# Mutating a nanobody against TehB

The target is the putative S-adenosyl-L-methionine-dependent methyltransferase TehB from Gammaproteobacteria.

Target sequence: MSHIVIPSHWRVKRSTPFFTKDNIPPSLLTHHNTAEGIYGQICVMQGTVIFYGFADEQATEPEKRIVINAGEFAVSPPQYWHRVELSEDAQFNINFWSEKDHEGSKVMQQSKIHNQPIENLFEDTDR

Starting nanobody, numbered sequentially along its chain: EVQLVESGGGLVQPGGSLTLSCAASGFTFRRSQMAWYRQAPGKKRELVAGITLVGNTFYMDSVKGRFTISRDNAKNSVYLQMNSLRAEDTAVYYCARMPVGLRYLSPGNLSWGQGTLVTVSS

Predicted structure:
């Protein structure tokens, strides 16, 4: 089993403020990934965040679905295409970790293919 | 071994104040996200406040404006300043640690203290 562990000598490159459905950057709701060497730690303090992982940028169906409840967190590995959905009361933040001094300020990027929010996916009737 | 030791609980009148402290050891404190939870008799444990490793904070709605979470990395300590206390705040308060380096999902991997009792009585 692959086990993503952020080593003790790594440093936090960015720590976001807490996001809600009202202030979340739209890019997190569409396909995005983190830069090479950057791990994204999603920390949920209230409500629920659903993580959808994709095999590649072009994929329309997720290969992975992770429910992150209040008091829980999950780690997205570098360059892994994903997006999130929020419950109405969700509050969470993201810590971005890296081993090396990363000269660029950009820790993530949005897909150029899947860059429009997906309507009603949280309560999709297909599942 | 991870240790979280809460102190500062007690009996207080409505409208009063208390400061809770949590002394931490056995892990790299400055790399951990910290939180206070509480559990009232007959109720489930609930998140009260959280603080990131860079000092960003979160509060449950019922305590916003009354409670302040803070941390002191030099003393490996996290605090909860509780003002304008109400009877509904009566609970055992637990310090909790959210570690770094976990898998995609890590439900229930919080470390907990033993708790400190806060009683607000009129």
């Amino acid at each position: 089993m692959s086990h993503i562990v952020i080593p003790s000598h790594w440093r936090v490159k960015r720590s976001t403020p807490f996001f809600t459905k009202d202030n979340i950057p739209p890019s997190l709701l569409t396909h995005h990934n983190t830069a090479e060497g950057i791990y994204g730690q999603i920390c949920v303090m209230q409500g629920t965040v659903i993580f959808y992982g994709f095999a590649d940028e072009q994929a329309t169906e997720p290969e992975k679905r992770i429910v992150i409840n209040a008091g829980e967190f999950a780690v997205s590995p570098p360059q892994y295409w994903h997006r999130v959905e929020l419950s109405e009361d969700a509050q969470f933040n993201i810590n971005f970790w890296s081993e090396k001094d990363h000269e660029g300020s950009k820790v993530m990027q949005q897909s150029k293919i899947h860059n429009q929010p997906i309507e009603n996916l949280f309560e999709d009737t297909d599942r | 071994e991870v240790q979280l030791v809460e102190s500062g609980g007690g009996l207080v009148q409505p409208g009063g104040s208390l400061t809770l402290s949590c002394a931490a050891s056995g892990f790299t404190f400055r790399r951990s996200q910290m939180a206070w939870y509480r559990q009232a008799p007959g109720k489930k444990r609930e998140l009260v406040a959280g603080i990131t490793l860079v000092g960003n904070t979160f509060y449950m709605d019922s305590v916003k404006g009354r409670f302040t979470i803070s941390r002191d990395n030099a003393k490996n300590s996290v605090y909860l300043q509780m003002n304008s206390l109400r009877a509904e705040d009566t609970a055992v308060y637990y310090c909790a640690r959210m570690p770094v380096g976990l898998r995609y999902l890590s439900p229930g991997n919080l470390s907990w203290g033993q708790g400190t009792l806060v009683t607000v009585s009129s």

All structures here are modelled, and every effect on binding is a prediction drawn from them, not a measurement.

## The CDR loops and the target's strands

Candidate 1 gives the binder's CDR3 arginine in place of Leu102, valine in place of Tyr104 and serine in place of Leu105. Leu102 grazes target Ile4, Phe73 and Val75, Tyr104 rests on target Val75 and Pro77, and Leu105 meets target Ile66. The variant is predicted to bind better and becomes the working design. Arg102 forms a backbone hydrogen bond with target Ile6, while Val104 and Ser105 hold no lasting contact. The new backbone pairing may help, as may added contacts from binder Leu47 and Met98.

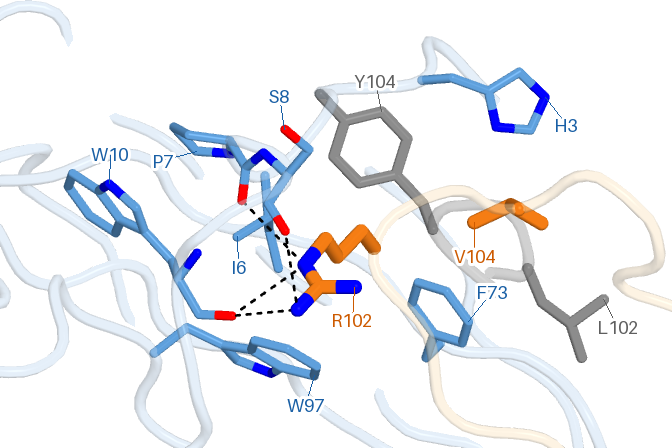
Arginine in place of Leu102 and valine in place of Tyr104, with old side chains gray, new ones orange, and target residues including Ile6 and Phe73 blue. Each close-up shows one of several predicted models, with close polar atoms joined by dashes; a bond that most other predictions lack is treated as absent in the text.

Candidate 2 has tryptophan in place of Thr52, which lies against target Phe18, and isoleucine in place of Leu110, which meets target Gly71. Predicted binding is weaker than for the working design. Both contacts persist and Trp52 also reaches target Met45 and Asn93, but binder Gln33 and Asn56 lose their hydrogen bonds to target Asn95 and Ser15. The large ring probably crowds its neighbours.

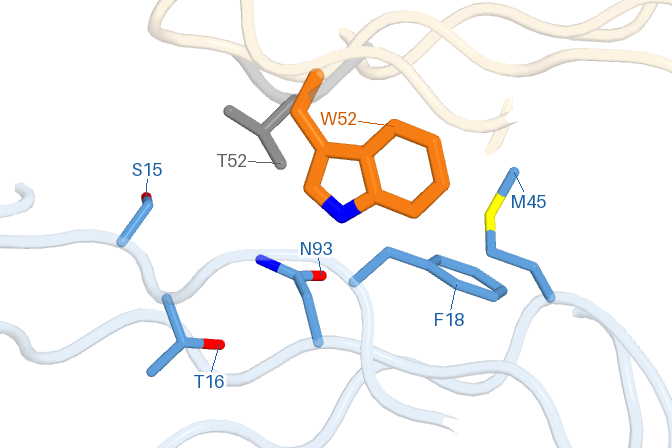
Tryptophan in place of Thr52, with target Phe18, Met45 and Asn93.

Candidate 3 puts asparagine in place of Thr52, beside target Phe18, and glutamine in place of Asn56, which bonds to the backbone of target Ser15. This CDR2 pair is a neutral change for computed binding and is not kept. Asn52 adds a hydrogen bond to the backbone of target Thr16, while Gln56 trades its bond for contact with target Pro17. Gain and loss may cancel.

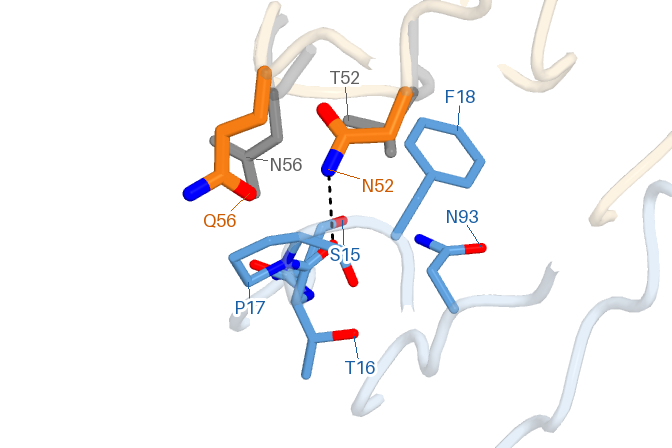
Asparagine in place of Thr52 and glutamine in place of Asn56, with target Ser15 through Phe18.

Candidate 4 carries proline in place of Ala35 and threonine in place of Arg103, residues that only brush target Met45 and Val5, respectively. Its predicted affinity comes out behind. Pro35 settles against target Met45 and Thr103 against target Ile4, but binder Leu47 loses its backbone bond to target Gln46. Proline may distort the strand at the end of CDR1.

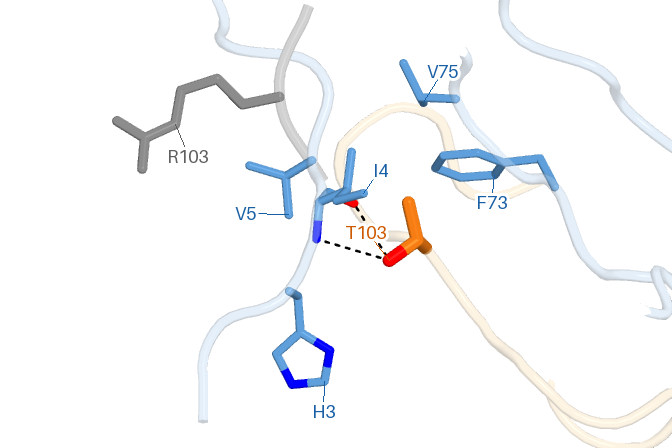
Threonine in place of Arg103, with target His3, Ile4 and Val5.

Candidate 5 has tyrosine in place of Phe58, which sits against target Phe18 and Gln91, and tryptophan in place of Arg102, the backbone partner of target Ile6. It is dropped, with far worse predicted binding. The binder cannot be placed reliably, so contacts offer no explanation, though either larger side chain could be hard to fit.

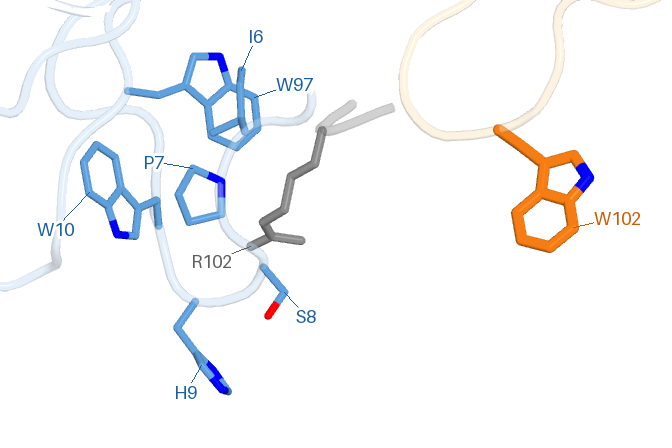
Tryptophan in place of Arg102, overlaid on the earlier pose, with target Ile6 through Trp10 and Trp97.

Candidate 6 puts threonine in place of Arg102, paired with target Ile6, and tyrosine in place of Pro107, which has no stable contact. Computed binding seems level with the working design, which stays. The pose shifts and both new residues merely skim the target near its Glu72. New contacts from binder Arg31, Leu53 and Pro99 may offset the lost pairing.

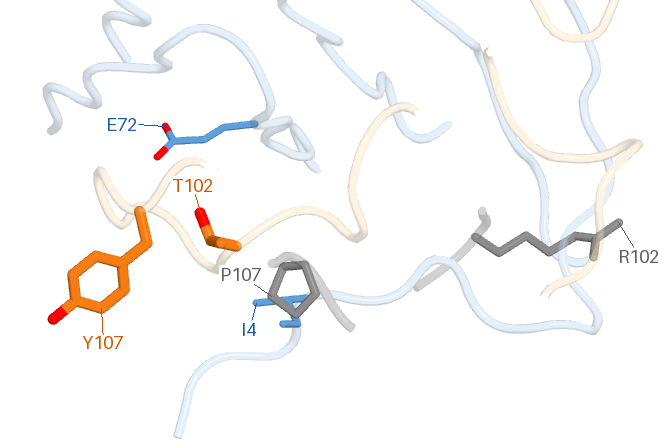
Threonine in place of Arg102 and tyrosine in place of Pro107, with target Ile4 and Glu72.

Candidate 7 has aspartate in place of Gly50, which grazes target Phe18, and valine in place of Phe58, which covers target Phe18 and Gln91. The pair is a large setback for predicted binding, and no dependable pose emerges. Adding a charge beside the target's ring while removing its aromatic partner plausibly spoils a hydrophobic patch.

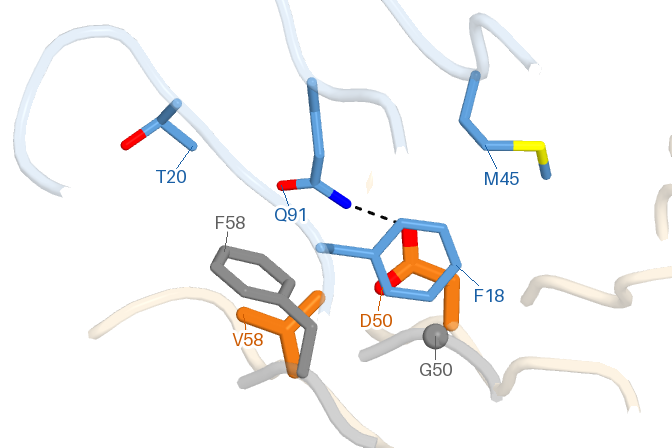
Valine in place of Phe58 and aspartate in place of Gly50, with target Phe18, Met45 and Gln91.

Candidate 8 combines aspartate in place of Val54, leucine in place of Arg102 and arginine in place of Val104. Val54 touches target Ser15, Arg102 pairs with target Ile6, and Val104 has no regular partner. Modelled affinity comes out even, so nothing is carried forward. Asp54 hydrogen-bonds to target Ser15, Leu102 meets target Val5, and Arg104 bonds to the backbone of target Val67. Losing the pairing at 102 and contacts from binder Leu47 may balance these gains.

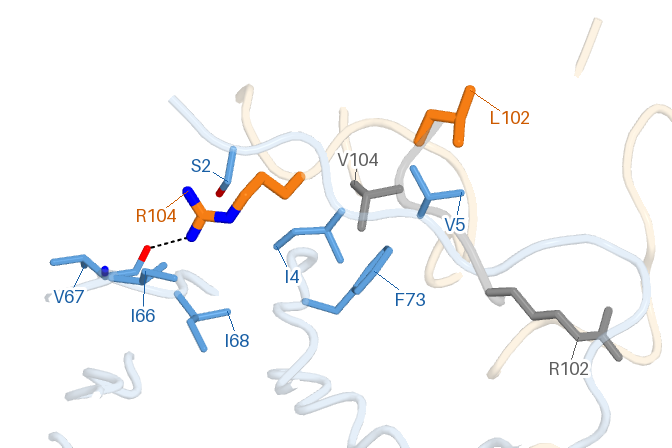
Leucine in place of Arg102 and arginine in place of Val104, with target Val5, Val67 and Phe73.

Candidate 9 again has aspartate in place of Val54, beside target Ser15, now with glycine in place of Asn109, which brushes target Gly71. Predicted to bind better, it becomes the working design. Asp54 bonds to the backbone of target Ser15, Gly109 stays peripheral, and binder Arg102 adds a bond to target Ile6. A polar residue may suit position 54, or glycine may relax CDR3.

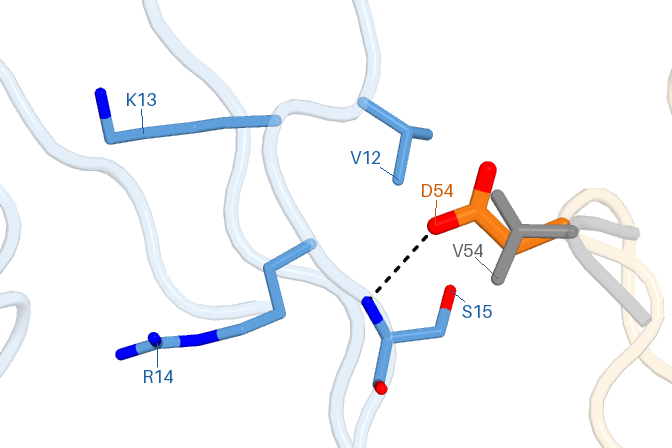
Aspartate in place of Val54, with target Val12 through Ser15.

## Around target Met45, Phe18 and Phe73

Candidate 10 has serine in place of Thr52, against target Phe18, and phenylalanine in place of Leu110, against target Met45, Ala70 and Gly71. Predicted binding is stronger, and both mutations join the working design. Each position keeps its partners, while binder Gln33 and Phe58 gain contact with target Met45. The likely benefit is a snugger fit around that methionine.

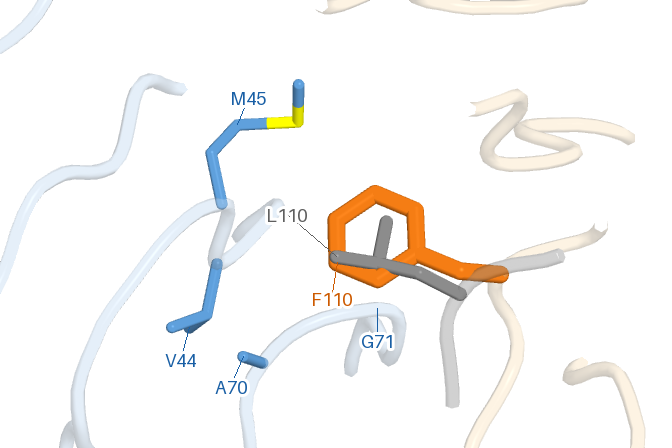
Phenylalanine in place of Leu110, with target Met45, Ala70 and Gly71.

Candidate 11 puts asparagine in place of Gln33 and leucine in place of Val104. Gln33 touches target Cys43 and Met45 and bonds to target Asn93 and Asn95, while Val104 now rests on target Phe73. The pair improves computed binding and is carried forward. Asn33 retains only target Met45, but Leu104 lies against target Val5 and pairs with the backbones of target His3 and Val75. Anchoring CDR3 between those segments may outweigh the lost bonds.

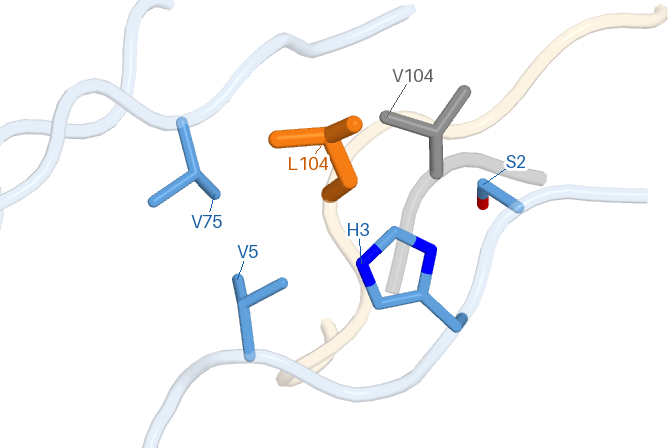
Leucine in place of Val104, with target His3, Val5 and Val75.

Candidate 12 has lysine in place of Arg31, which leans on target Trp97, and arginine in place of Ser106, whose backbone and hydroxyl bond to target Phe73. Its predicted affinity falls behind the working design's. Lys31 keeps its contact, but Arg106 switches to the backbone of target Val67, and binder Gly101 and Arg102 lose backbone bonds. The small serine probably helps hold CDR3 in register.

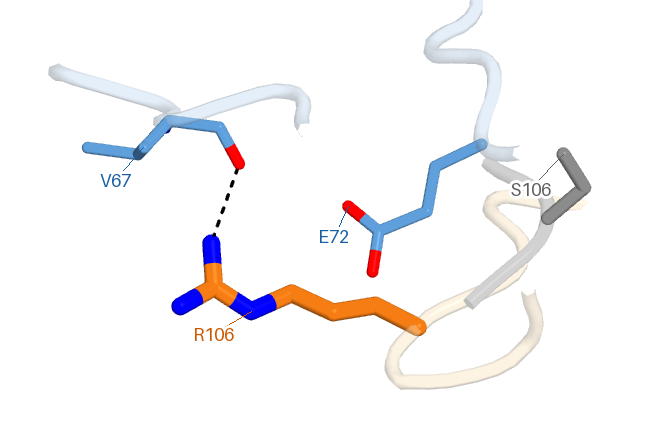
Arginine in place of Ser106, with target Val67 and Glu72.

Candidate 13 carries histidine in place of Ser52, histidine in place of Asp54 and glutamate in place of Phe58. Ser52 touches target Phe18, Asp54 bonds to target Ser15, and Phe58 spans target Phe18, Met45 and Gln91. The variant is expected to bind far worse and is dropped. No trustworthy pose is found, but a charge replacing the ring on a largely hydrophobic surface is a plausible cause.

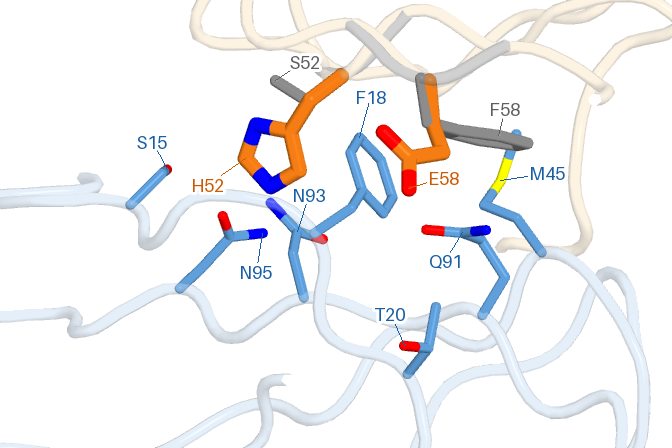
Histidine in place of Ser52 and glutamate in place of Phe58, overlaid on the earlier pose, with target Phe18, Met45 and Gln91.

Candidate 14 has tyrosine in place of Ser52, beside target Phe18, and histidine in place of Leu104, which engages target His3, Val5 and Val75. Computed binding seems far weaker, and the binder's placement is uncertain. Crowding at 52 would fit the tryptophan and histidine results there, though losing the leucine may also matter.

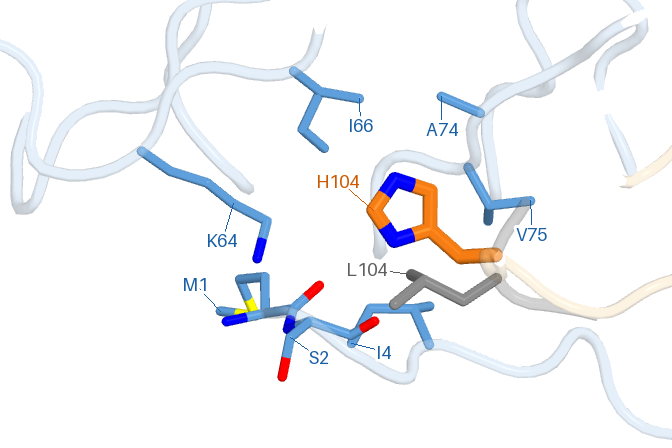
Histidine in place of Leu104, with target Ile4, Ile66 and Val75.

## CDR3 and the target's N-terminal segment

Candidate 15 puts leucine in place of Met98 and asparagine in place of Arg102. Met98 reaches target Cys43, Met45 and Gly71 through Phe73, while Arg102 now runs along target Ile4 through Ser8 and touches target Trp97. Together the mutations are a large setback for predicted binding. Leu98 retains only target Met45, and Asn102 only target Ile6. The shorter, branched side chains apparently cannot cover the same surface.

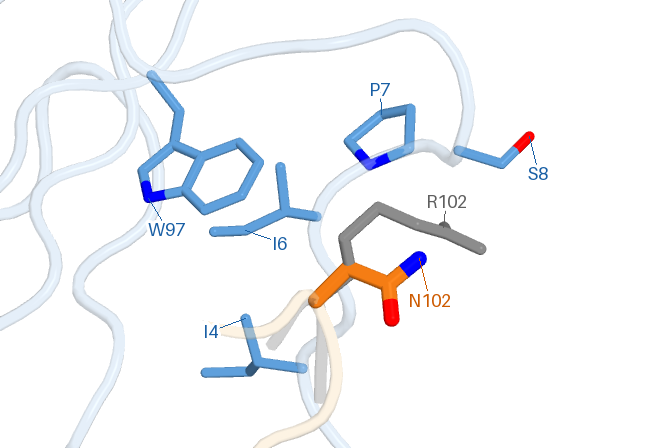
Asparagine in place of Arg102, with target Ile6, Pro7 and Trp97.

Candidate 16 has methionine in place of Ser105, whose backbone bonds to target Ser2, and phenylalanine in place of Ser106, bonded to target Phe73. Modelled affinity comes out far behind. Neither new residue stays in touch with the target, and binder Met98 and Arg102 lose contacts too. Hydrophobic bulk seems to dislodge a stretch that relies on close hydrogen bonding.

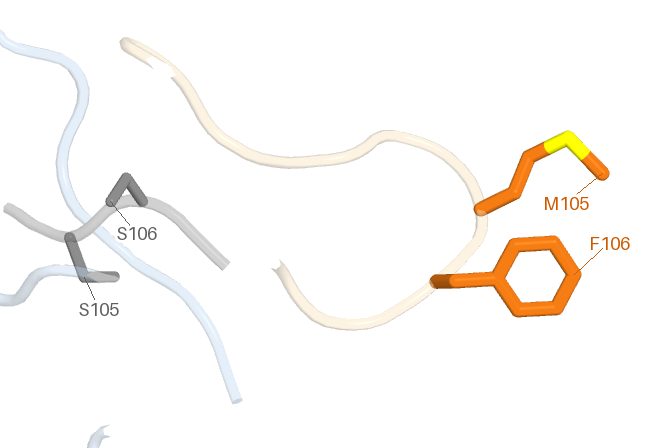
Methionine in place of Ser105 and phenylalanine in place of Ser106, with no target residue near enough to draw.

Candidate 17 has serine in place of Gly101, whose backbone bonds to target Gln41, and leucine in place of Arg102, which lines target Ile4 through Ser8. The prediction is neither gain nor loss, so the working design stands. Ser101 bonds to target His3, while Leu102 pairs with the backbone of target Ile4 and meets target Glu72 and Phe73. The loop appears to find a comparable arrangement without arginine.

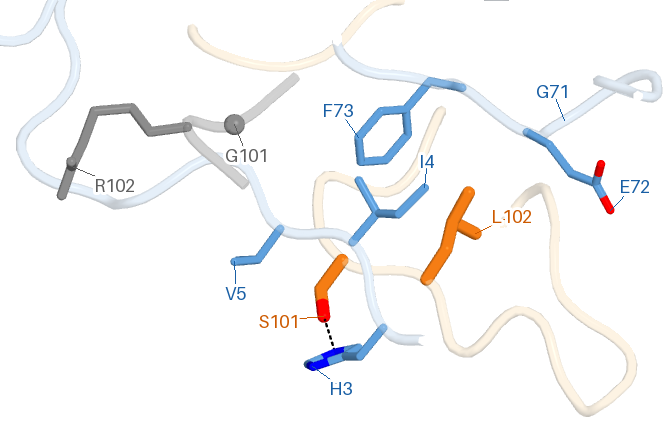
Leucine in place of Arg102 and serine in place of Gly101, with target His3, Ile4 and Phe73.

## CDR1, CDR2 and the base of CDR3

Candidate 18 combines proline in place of Asn33, serine in place of Asn56 and aspartate in place of Gly109. Asn33 touches target Met45, Asn56 bonds to target Thr16 and lies against target Pro17 and Phe18, and Gly109 skims target Ala70 through Glu72. Predicted binding is far worse, and the variant is dropped. Without a reliable pose the cause stays open: backbone strain, a lost hydrogen bond and repulsion from target Glu72 are all possible.

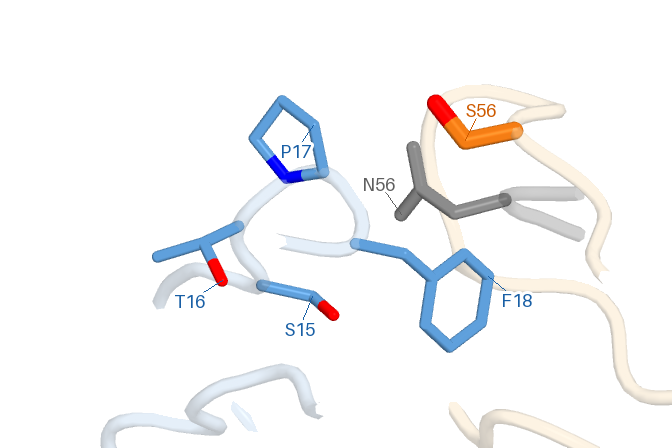
Serine in place of Asn56, with target Ser15 through Phe18.

## The whole interface

The best design is candidate 11, which accumulates the mutations of candidates 1, 9, 10 and 11. It differs from the start at Asn33, Ser52, Asp54, Arg102, Leu104, Ser105, Gly109 and Phe110. Its interface is confidently modelled, and its predicted binding is far better than the starting nanobody's.

Final sequence: EVQLVESGGGLVQPGGSLTLSCAASGFTFRRSNMAWYRQAPGKKRELVAGISLDGNTFYMDSVKGRFTISRDNAKNSVYLQMNSLRAEDTAVYYCARMPVGRRLSSPGGFSWGQGTLVTVSS

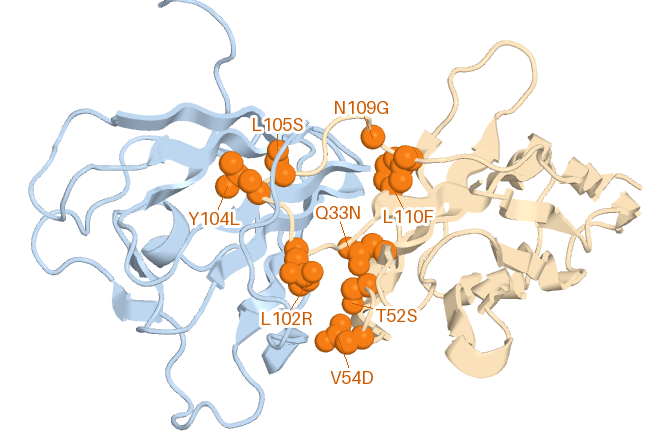
The final complex, with the target pale blue, the binder pale orange and the mutated side chains as orange spheres.

The predictions favor hydrophobic cover over target Phe18, Met45 and Ala70 through Phe73, supplied by the binder's aromatic Phe58 and Phe110 and flexible Met98. Beside this, they favor a small residue at binder position 52 and polar Asp54 and Asn56 facing target Ser15 and Thr16.

They also favor a CDR3 whose backbone pairs with the target's N-terminal segment and its Phe73 to Val75 strand, with leucine at 104 and small serines at 105 and 106. Arginine serves at 102, although variants with leucine or threonine there come out level.

The predictions disfavor variants with rings at 52, bulk at 106, proline at 33 or 35, or replacements for Phe58 or Met98. Every candidate changes several residues, so each single-position preference remains an inference.